The target was a bacterial NIPSNAP domain-containing protein.

Target sequence: MIVEMRTYTLRPGTHPEYLKVYEAMGMEAQKEILGHMVGYYSTEIGPLNQIIHMWAYDSLDERSERRAKLMKDPRWQKMLPELRKYIKSQETKILVPAPFVKIPKID

Starting nanobody, numbered sequentially rather than by an antibody scheme: QLQLVESGGGLVQAGGSLRLSCTASGSAEYMGWFRQGPGKEREFVAVIIVRSGKAYYVDSVKGRFTISRDNAKNTLYLQMNSLKSEDTAVYYCAAAQEFSDWWAYWGKGTRVTVSS

Modelled complex:
């Protein structure tokens, strides 16, 4: 089990528009295709203007297969140009859950 | 700074075959082909996961097109068989690096024309 944590730094003040576009155009496709959303957040204190979202997979191979399917999905392809307007940069971490933690799933 | 150079486009009769090539200057997690027909938006054709060799296709080309890669030459291929007039388009090679949400690198495209 691995958890991918993706951090997007947005242009200041644009996270409400980002969330509207994501929810309207791509959220269902991403949830269906990636399968296990752990969480989806914006920063309140600390480095501002960030969206942090996390996805669980059994392996890096599963991650690669699911993301390839996402990258070909027409809903996702149509959303991305609209969402990129707000994104300045992106960082990603692959995390290993501690053995005592049960990873949540957002339905 | 990944550079992609396509080749192999041309004029071919319906029912014919053509193989496109894309030479990459570096590595990526995903490589793929897109196409843009006259008056149409660019559409997905095929993707290959570089590490595993697993491939996925748009439904309209399944069974006719095959994406593959030569590791030694760092070259992506698209074998196009049983070509139809609907396959007429500019074909673009594309690549996505690890952890990207999008296809960040694109070639200039190669033109394929399928005549009846």
């Amino acid at each position: 089990m691995i958890v991918e944590m993706r951090t997007y730094t947005l242009r200041p003040g644009t996270h409400p528009e980002y969330l509207k576009v994501y929810e309207a155009m791509g959220m269902e496709a991403q949830k269906e295709i990636l399968g296990h959303m752990v969480g989806y957040y914006s920063t309140e204190i600390g480095p501002l203007n960030q969206i942090i979202h996390m996805w669980a997979y059994d392996s890096l191979d599963e991650r690669s297969e699911r993301r390839a399917k996402l990258m070909k999905d027409p809903r996702w392809q149509k959303m991305l140009p609209e969402l990129r307007k707000y994104i300045k940069s992106q960082e990603t971490k692959i995390l290993v859950p501690a053995p005592f933690v049960k990873i949540p799933k957002i339905d | 700074q990944l550079q992609l150079v396509e080749s192999g486009g041309g004029l071919v009769q319906a029912g014919g075959s053509l193989r496109l090539s894309c030479t990459a200057s570096g590595s990526a997690e995903y490589m793929g082909w897109f196409r843009q027909g006259p008056g149409k938006e660019r559409e997905f054709v095929a993707v290959i996961i570089v590490r595993s060799g697993k491939a996925y296709y748009v439904d309209s080309v399944k069974g006719r097109f095959t994406i593959s890669r030569d590791n030694a030459k760092n070259t992506l291929y698209l074998q196009m068989n049983s070509l139809k007039s609907e396959d007429t388009a500019v074909y673009y090679c594309a690549a996505a690096q690890e952890f990207s949400d999008w296809w960040a690198y694109w070639g200039k495209g190669t033109r394929v024309t399928v005549s009846s």

All structures and effects on binding below are a computational model's plausible guesses, and none was measured.

## Mutant 1: K54R and W103I

When we introduced K54R and W103I, we saw looser predicted binding. Arginine at binder position 54 kept the salt bridge to target E65. In the binder's third loop, CDR3, the smaller I103 lost tryptophan's packing against target M71, as did nearby A96. Uncovering that hydrophobic methionine was the likelier cost. The starting design remained the parent, the best design so far and the basis for the next mutant.

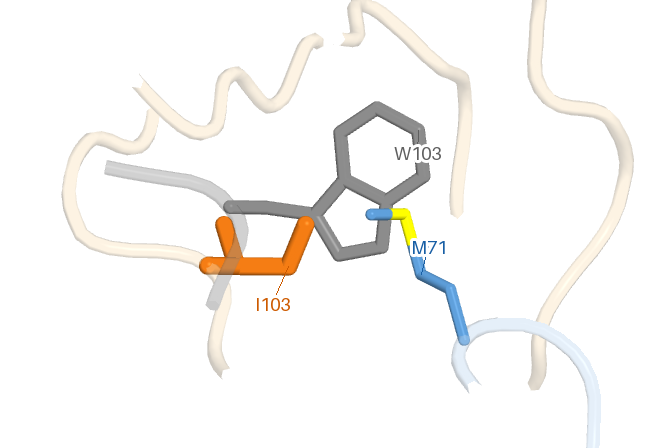
W103I beside target M71, with the old side chain gray, the new one orange and target residues blue. Dashes in these pictures mark polar contacts in a single prediction; the text follows the consensus of the predictions, so the two can differ.

## Mutant 2: Y30G and F99L

With Y30G and F99L, predicted binding went down sharply. Binder Y30, in CDR1, had lain against target helix residues S64, A68 and M71, while binder F99 had covered target R63, T92 and I94. The mutant could not be placed reliably, so neither lost ring could be singled out, and both swaps were dropped.

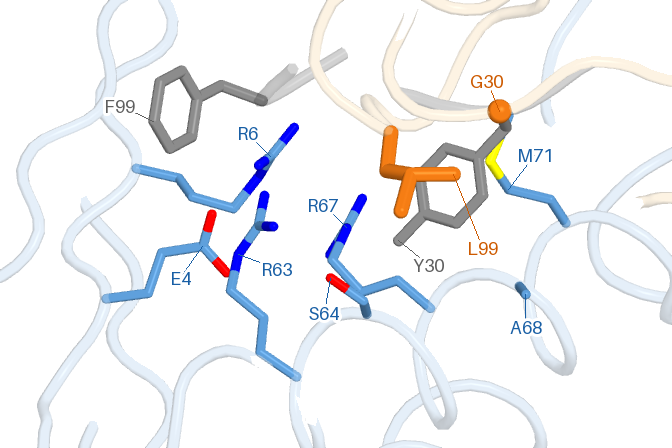
Y30G and F99L overlaid on the parent's pose, near target R6, R63, S64, A68 and M71.

## Mutant 3: Y30R and Y56M

With Y30R and Y56M in place, the modelled binder fell far short of the parent. Both tyrosines had rested on the same target helix, Y56 reaching from the end of CDR2 to target A68, K69 and K72. No dependable pose emerged. Flexible chains may have been poor substitutes for flat rings, and the parent was kept.

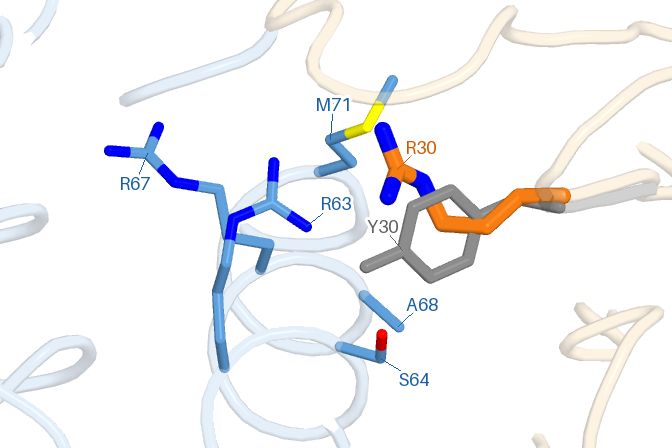
Y30R near target R63, S64, R67, A68 and M71.

## Mutant 4: S100D and W102D

The computed effect of S100D and W102D on binding was about null. Binder position 100 still only grazed the target, while D102 gained a salt bridge to target R84 and packing against L80. Losses elsewhere may have offset this: binder E29 gave up its salt bridge to target R63, and binder Y30 its hydrogen bond to the target's S64 backbone. Neither swap was adopted.

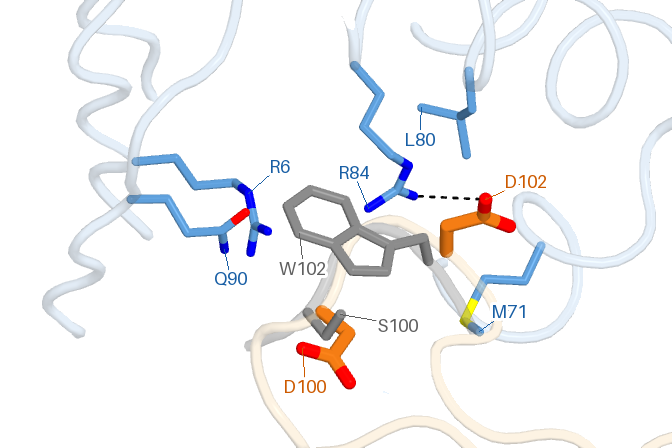
S100D and W102D near target R6, L80, R84 and Q90.

## Mutant 5: I49V and D101F

Introducing I49V and D101F gave much looser predicted binding. Binder D101 had formed salt bridges with target R6 and R67 and a hydrogen bond with Y8. Phenylalanine found hydrophobic partners in target Y8, W76, L80 and I87, but these probably could not repay the lost charge pairing. The shorter binder V49 also stopped reaching target E65 and A68. The parent stood.

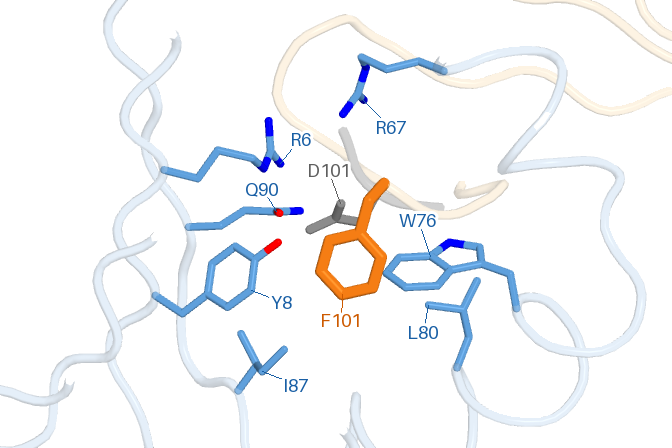
D101F among target R6, Y8, R67, W76, L80 and I87.

## Mutant 6: F99G and W102F

When F99G and W102F were made, predicted binding went up. Binder W102 had leaned only on target R84, whereas F102 nestled among L80, R84, I87 and Q90. Binder G99 gave up side-chain packing but kept its backbone hydrogen bond to target R6, and its neighbours S100 and D101 gained hydrogen bonds to target Q90. Together, the smaller residues may have let CDR3 seat better. This mutant became the parent.

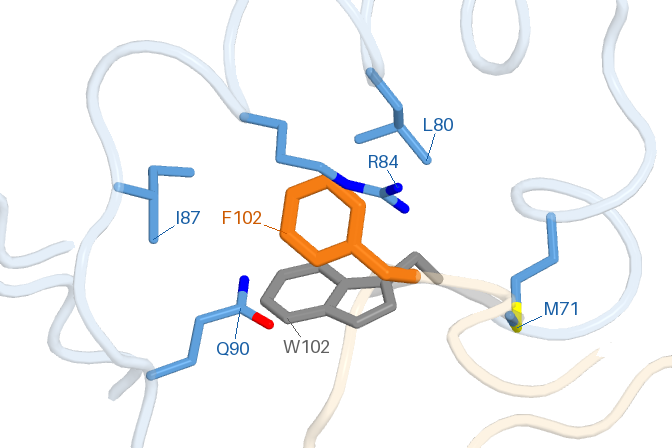
W102F among target M71, L80, R84, I87 and Q90.

## Mutant 7: Y30R and D101Y

Carrying Y30R and D101Y, the binder was predicted to underperform the parent badly, and its placement was uncertain. The swaps removed the ring on the target helix and the carboxylate between target R6 and R67. They also made the binder more positive opposite an arginine-rich surface, a plausible further penalty. Both were discarded.

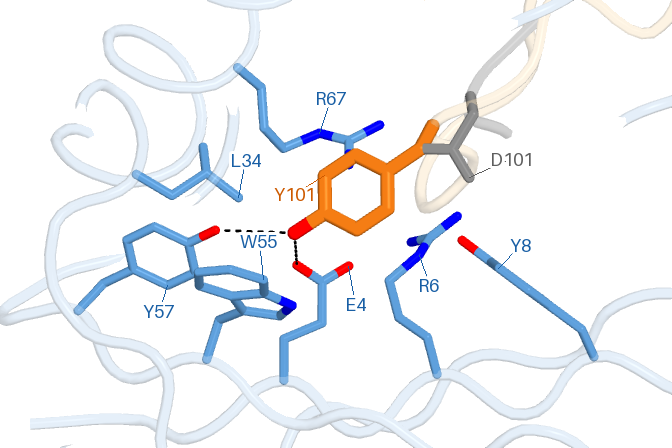
D101Y near target E4, R6, Y8 and R67.

## Mutant 8: A96I and A104D

The predicted effect of A96I and A104D, at opposite ends of CDR3, was favorable. Binder I96 offered target M71 a larger hydrophobic partner, and D104 made a salt bridge with target R84 where alanine had made no lasting contact. Binder Y30 also gained a hydrogen bond to target R67, and framework residues F44 and V47 reached target Q77 and A68, respectively. Either swap could have been responsible, and both entered the new parent.

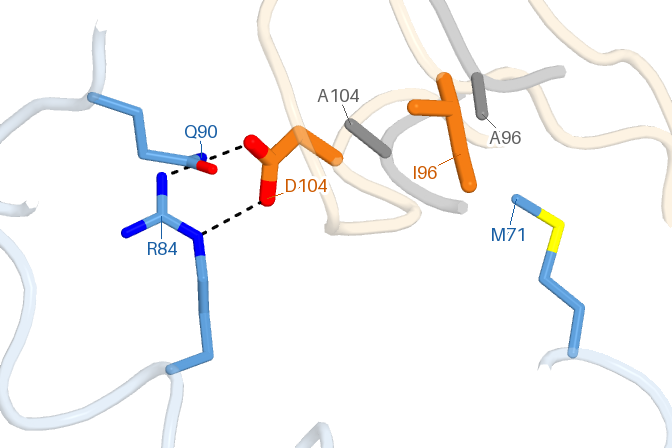
A96I and A104D near target M71, R84 and Q90.

## Mutant 9: Y30H and V47W

When we introduced Y30H and V47W, modelled binding became far looser. Binder H30 still touched target M71 but lost tyrosine's contacts with S64, R67 and A68, hydrogen bonds included. Binder W47 spread over target A68, M71 and K72, yet its bulk may have displaced binder F44 and I49, which both lost contacts. The parent was retained.

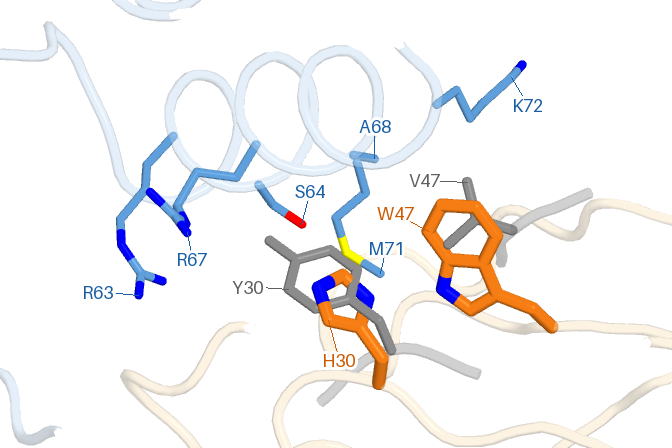
Y30H and V47W along target S64, R67, A68, M71 and K72.

## Mutant 10: Y56Q and F102E

Making Y56Q and F102E sent predicted binding steeply down. Binder Q56 added hydrogen bonds to target K72 and the E65 backbone. Binder E102 traded the ring's broad packing for a salt bridge to target R84, while binder D104 lost its own bridge to that arginine. The new polar contacts apparently could not replace hydrophobic burial, and neither swap was kept.

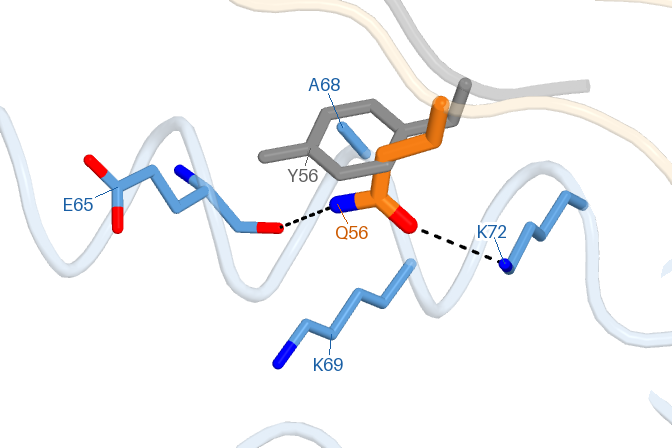
Y56Q beside target E65, A68, K69 and K72.

## Mutant 11: G99A and D104Y

With G99A and D104Y in place, the binder trailed the parent in predicted affinity. Binder A99 kept the backbone hydrogen bond to target R6 and added packing against T92. Binder Y104 lay against target R84 but could not pair with its charge, which seemed the more probable cost. The parent stayed.

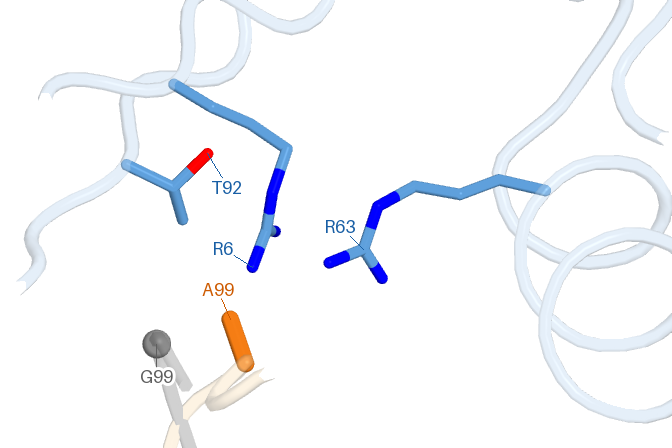
G99A near target R6, R63 and T92.

## Mutant 12: G99F and S100G

G99F and S100G had essentially no computed effect on binding. Backbone hydrogen bonds from these positions to target R6 and R67 survived. The restored binder F99 touched target T92, while G100 lost serine's hydrogen bond to target Q90. Glycine at 99 thus appeared dispensable, at least with another glycine next door. The parent was unchanged.

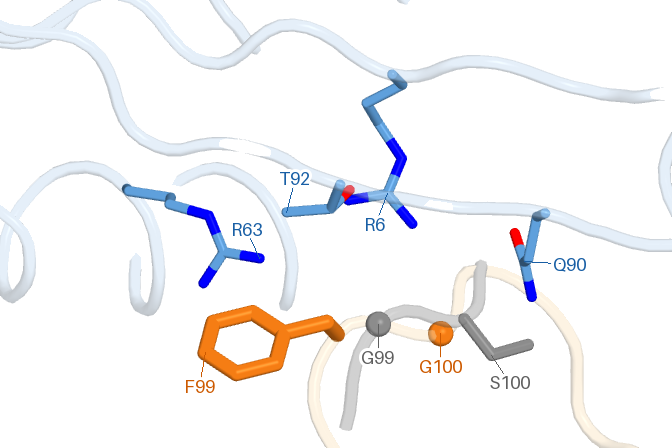
G99F and S100G near target R6, R63, Q90 and T92.

## Mutant 13: Y30P and G99T

Introducing Y30P and G99T produced far looser predicted binding, with no trustworthy pose to inspect. Proline removed the ring and hydroxyl that had faced the target helix, and it restricts the backbone. Branched threonine may likewise have constrained CDR3 near target R6. Both swaps were set aside.

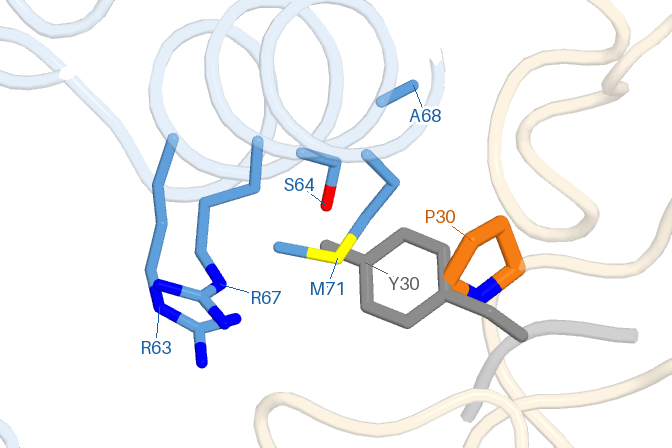
Y30P near target R63, S64, R67, A68 and M71.

## Mutant 14: E29A and Y56T

After E29A and Y56T, predicted binding went down. Binder A29 lost the salt bridge to target R63, although binder E98 took it over, and T56 touched target K72 instead of A68 and K69. Binder Y30 also lost its hydrogen bonds, suggesting a shifted grip on the helix that new contacts elsewhere did not repair. The parent was kept.

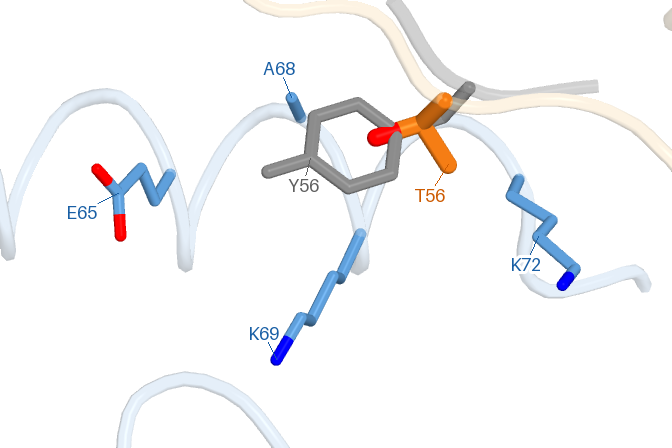
Y56T beside target E65, A68, K69 and K72.

## Mutant 15: I49V and W103F

With I49V and W103F, the modelled binder underperformed the parent. Binder F103 still met target M71, but V49, in CDR2, retained only target S64 and lost E65 and A68, as in mutant 5. One missing carbon may have mattered, although the smaller ring at 103 could have contributed. Neither swap went forward.

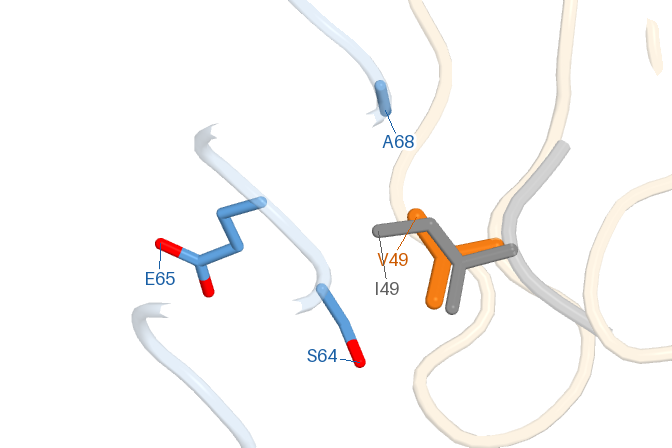
I49V beside target S64, E65 and A68.

## Mutant 16: Y30S and D104Q

The computed effect of Y30S and D104Q was strongly unfavorable. Binder S30 made no persistent contact, suggesting that a hydroxyl was of little use without the ring's reach. Neutral Q104 only brushed target R84, where aspartate had formed a salt bridge. The parent stood.

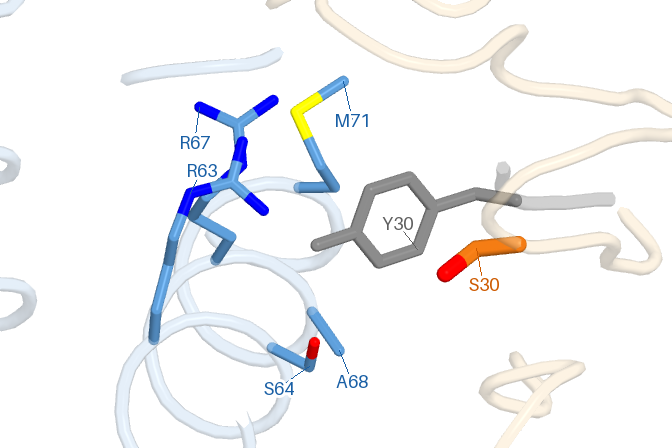
Y30S near target R63, S64, R67, A68 and M71.

## Mutant 17: F102W and D104A

When we restored two starting residues with F102W and D104A, predicted binding loosened. Binder W102 kept most of phenylalanine's partners but missed target Y8, A104 lost the salt bridge to target R84, and binder W103 slipped off target M71. This supported the parent's residues as a pair without separating their contributions, and they stayed.

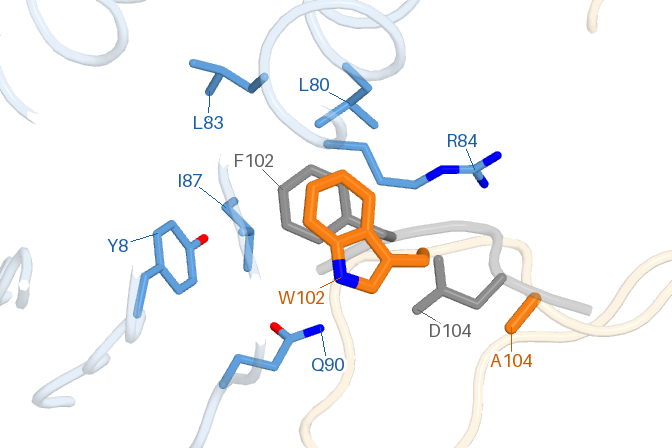
F102W and D104A near target Y8, L80, R84, I87 and Q90.

## Mutant 18: Y56D and F102L

Making Y56D and F102L lowered predicted binding. Binder D56 gained a salt bridge to target K72 but left A68 and K69. Binder L102, though hydrophobic, no longer reached target Y8 or I87. Reduced coverage probably outweighed the new charge pair, and both swaps were dropped.

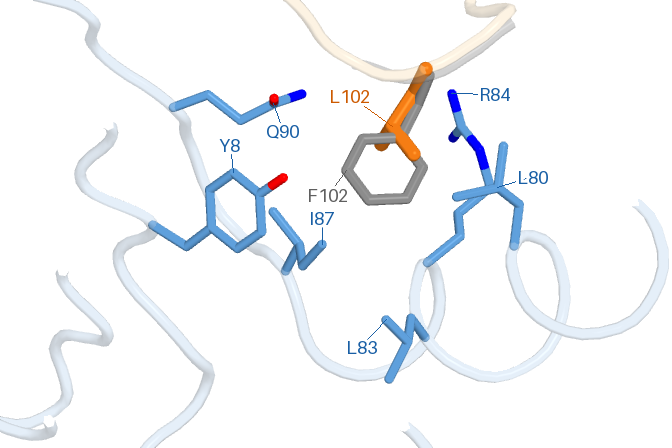
F102L among target Y8, L80, R84, I87 and Q90.

## Mutant 19: G99I and F102Q

With G99I and F102Q in place, the binder was predicted to fall far behind the parent. Binder I99 preserved the backbone hydrogen bond to target R6, but Q102 merely skimmed target L80, R84, I87 and Q90. The lost ring packing was the clearest explanation, though branching at 99 may also have strained the loop. Neither swap was kept.

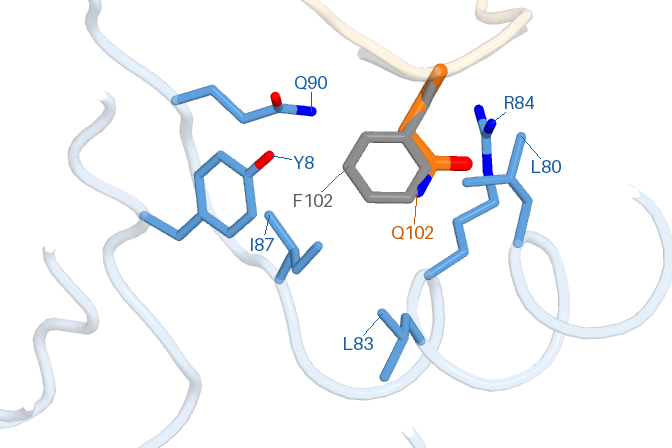
F102Q among target Y8, L80, R84, I87 and Q90.

## What the predictions favored

The best design was mutant 8, which carried A96I, F99G, W102F and A104D. Its interface was modelled with confidence, and its predicted binding was far better than that of the start.

Final sequence: QLQLVESGGGLVQAGGSLRLSCTASGSAEYMGWFRQGPGKEREFVAVIIVRSGKAYYVDSVKGRFTISRDNAKNTLYLQMNSLKSEDTAVYYCAAIQEGSDFWDYWGKGTRVTVSS

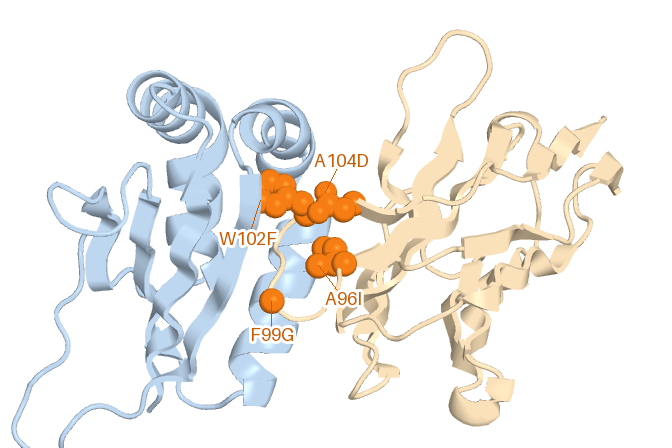
The final complex, with the target pale blue, the binder pale orange and side chains that differ from the start as orange spheres.

Along the target helix from R63 to K72, the predictions favored broad packing from binder Y30, I49 and Y56, with I96 and W103 covering target M71. Binder E29 and K54 supplied opposite charges for target R63 and E65. Every mutant lacking Y30 fared far worse, although each carried a second swap.

In CDR3, the predictions favored aspartate at 101 for target R6 and R67, aspartate at 104 for target R84, and phenylalanine at 102 for the patch around target Y8, L80 and I87. Aspartate at 102 had been tolerated alongside S100D, but only in comparison with the sparsely packed starting tryptophan. Binder positions 99 and 100 bonded largely through their backbones, and glycine-serine and phenylalanine-glycine served about equally.

The changes to avoid, by these predictions, were shrinking the side chains on the target helix, removing the acids facing its arginines, and giving up well-packed rings for new polar contacts. Because the swaps came in pairs, each single-position preference remained an inference.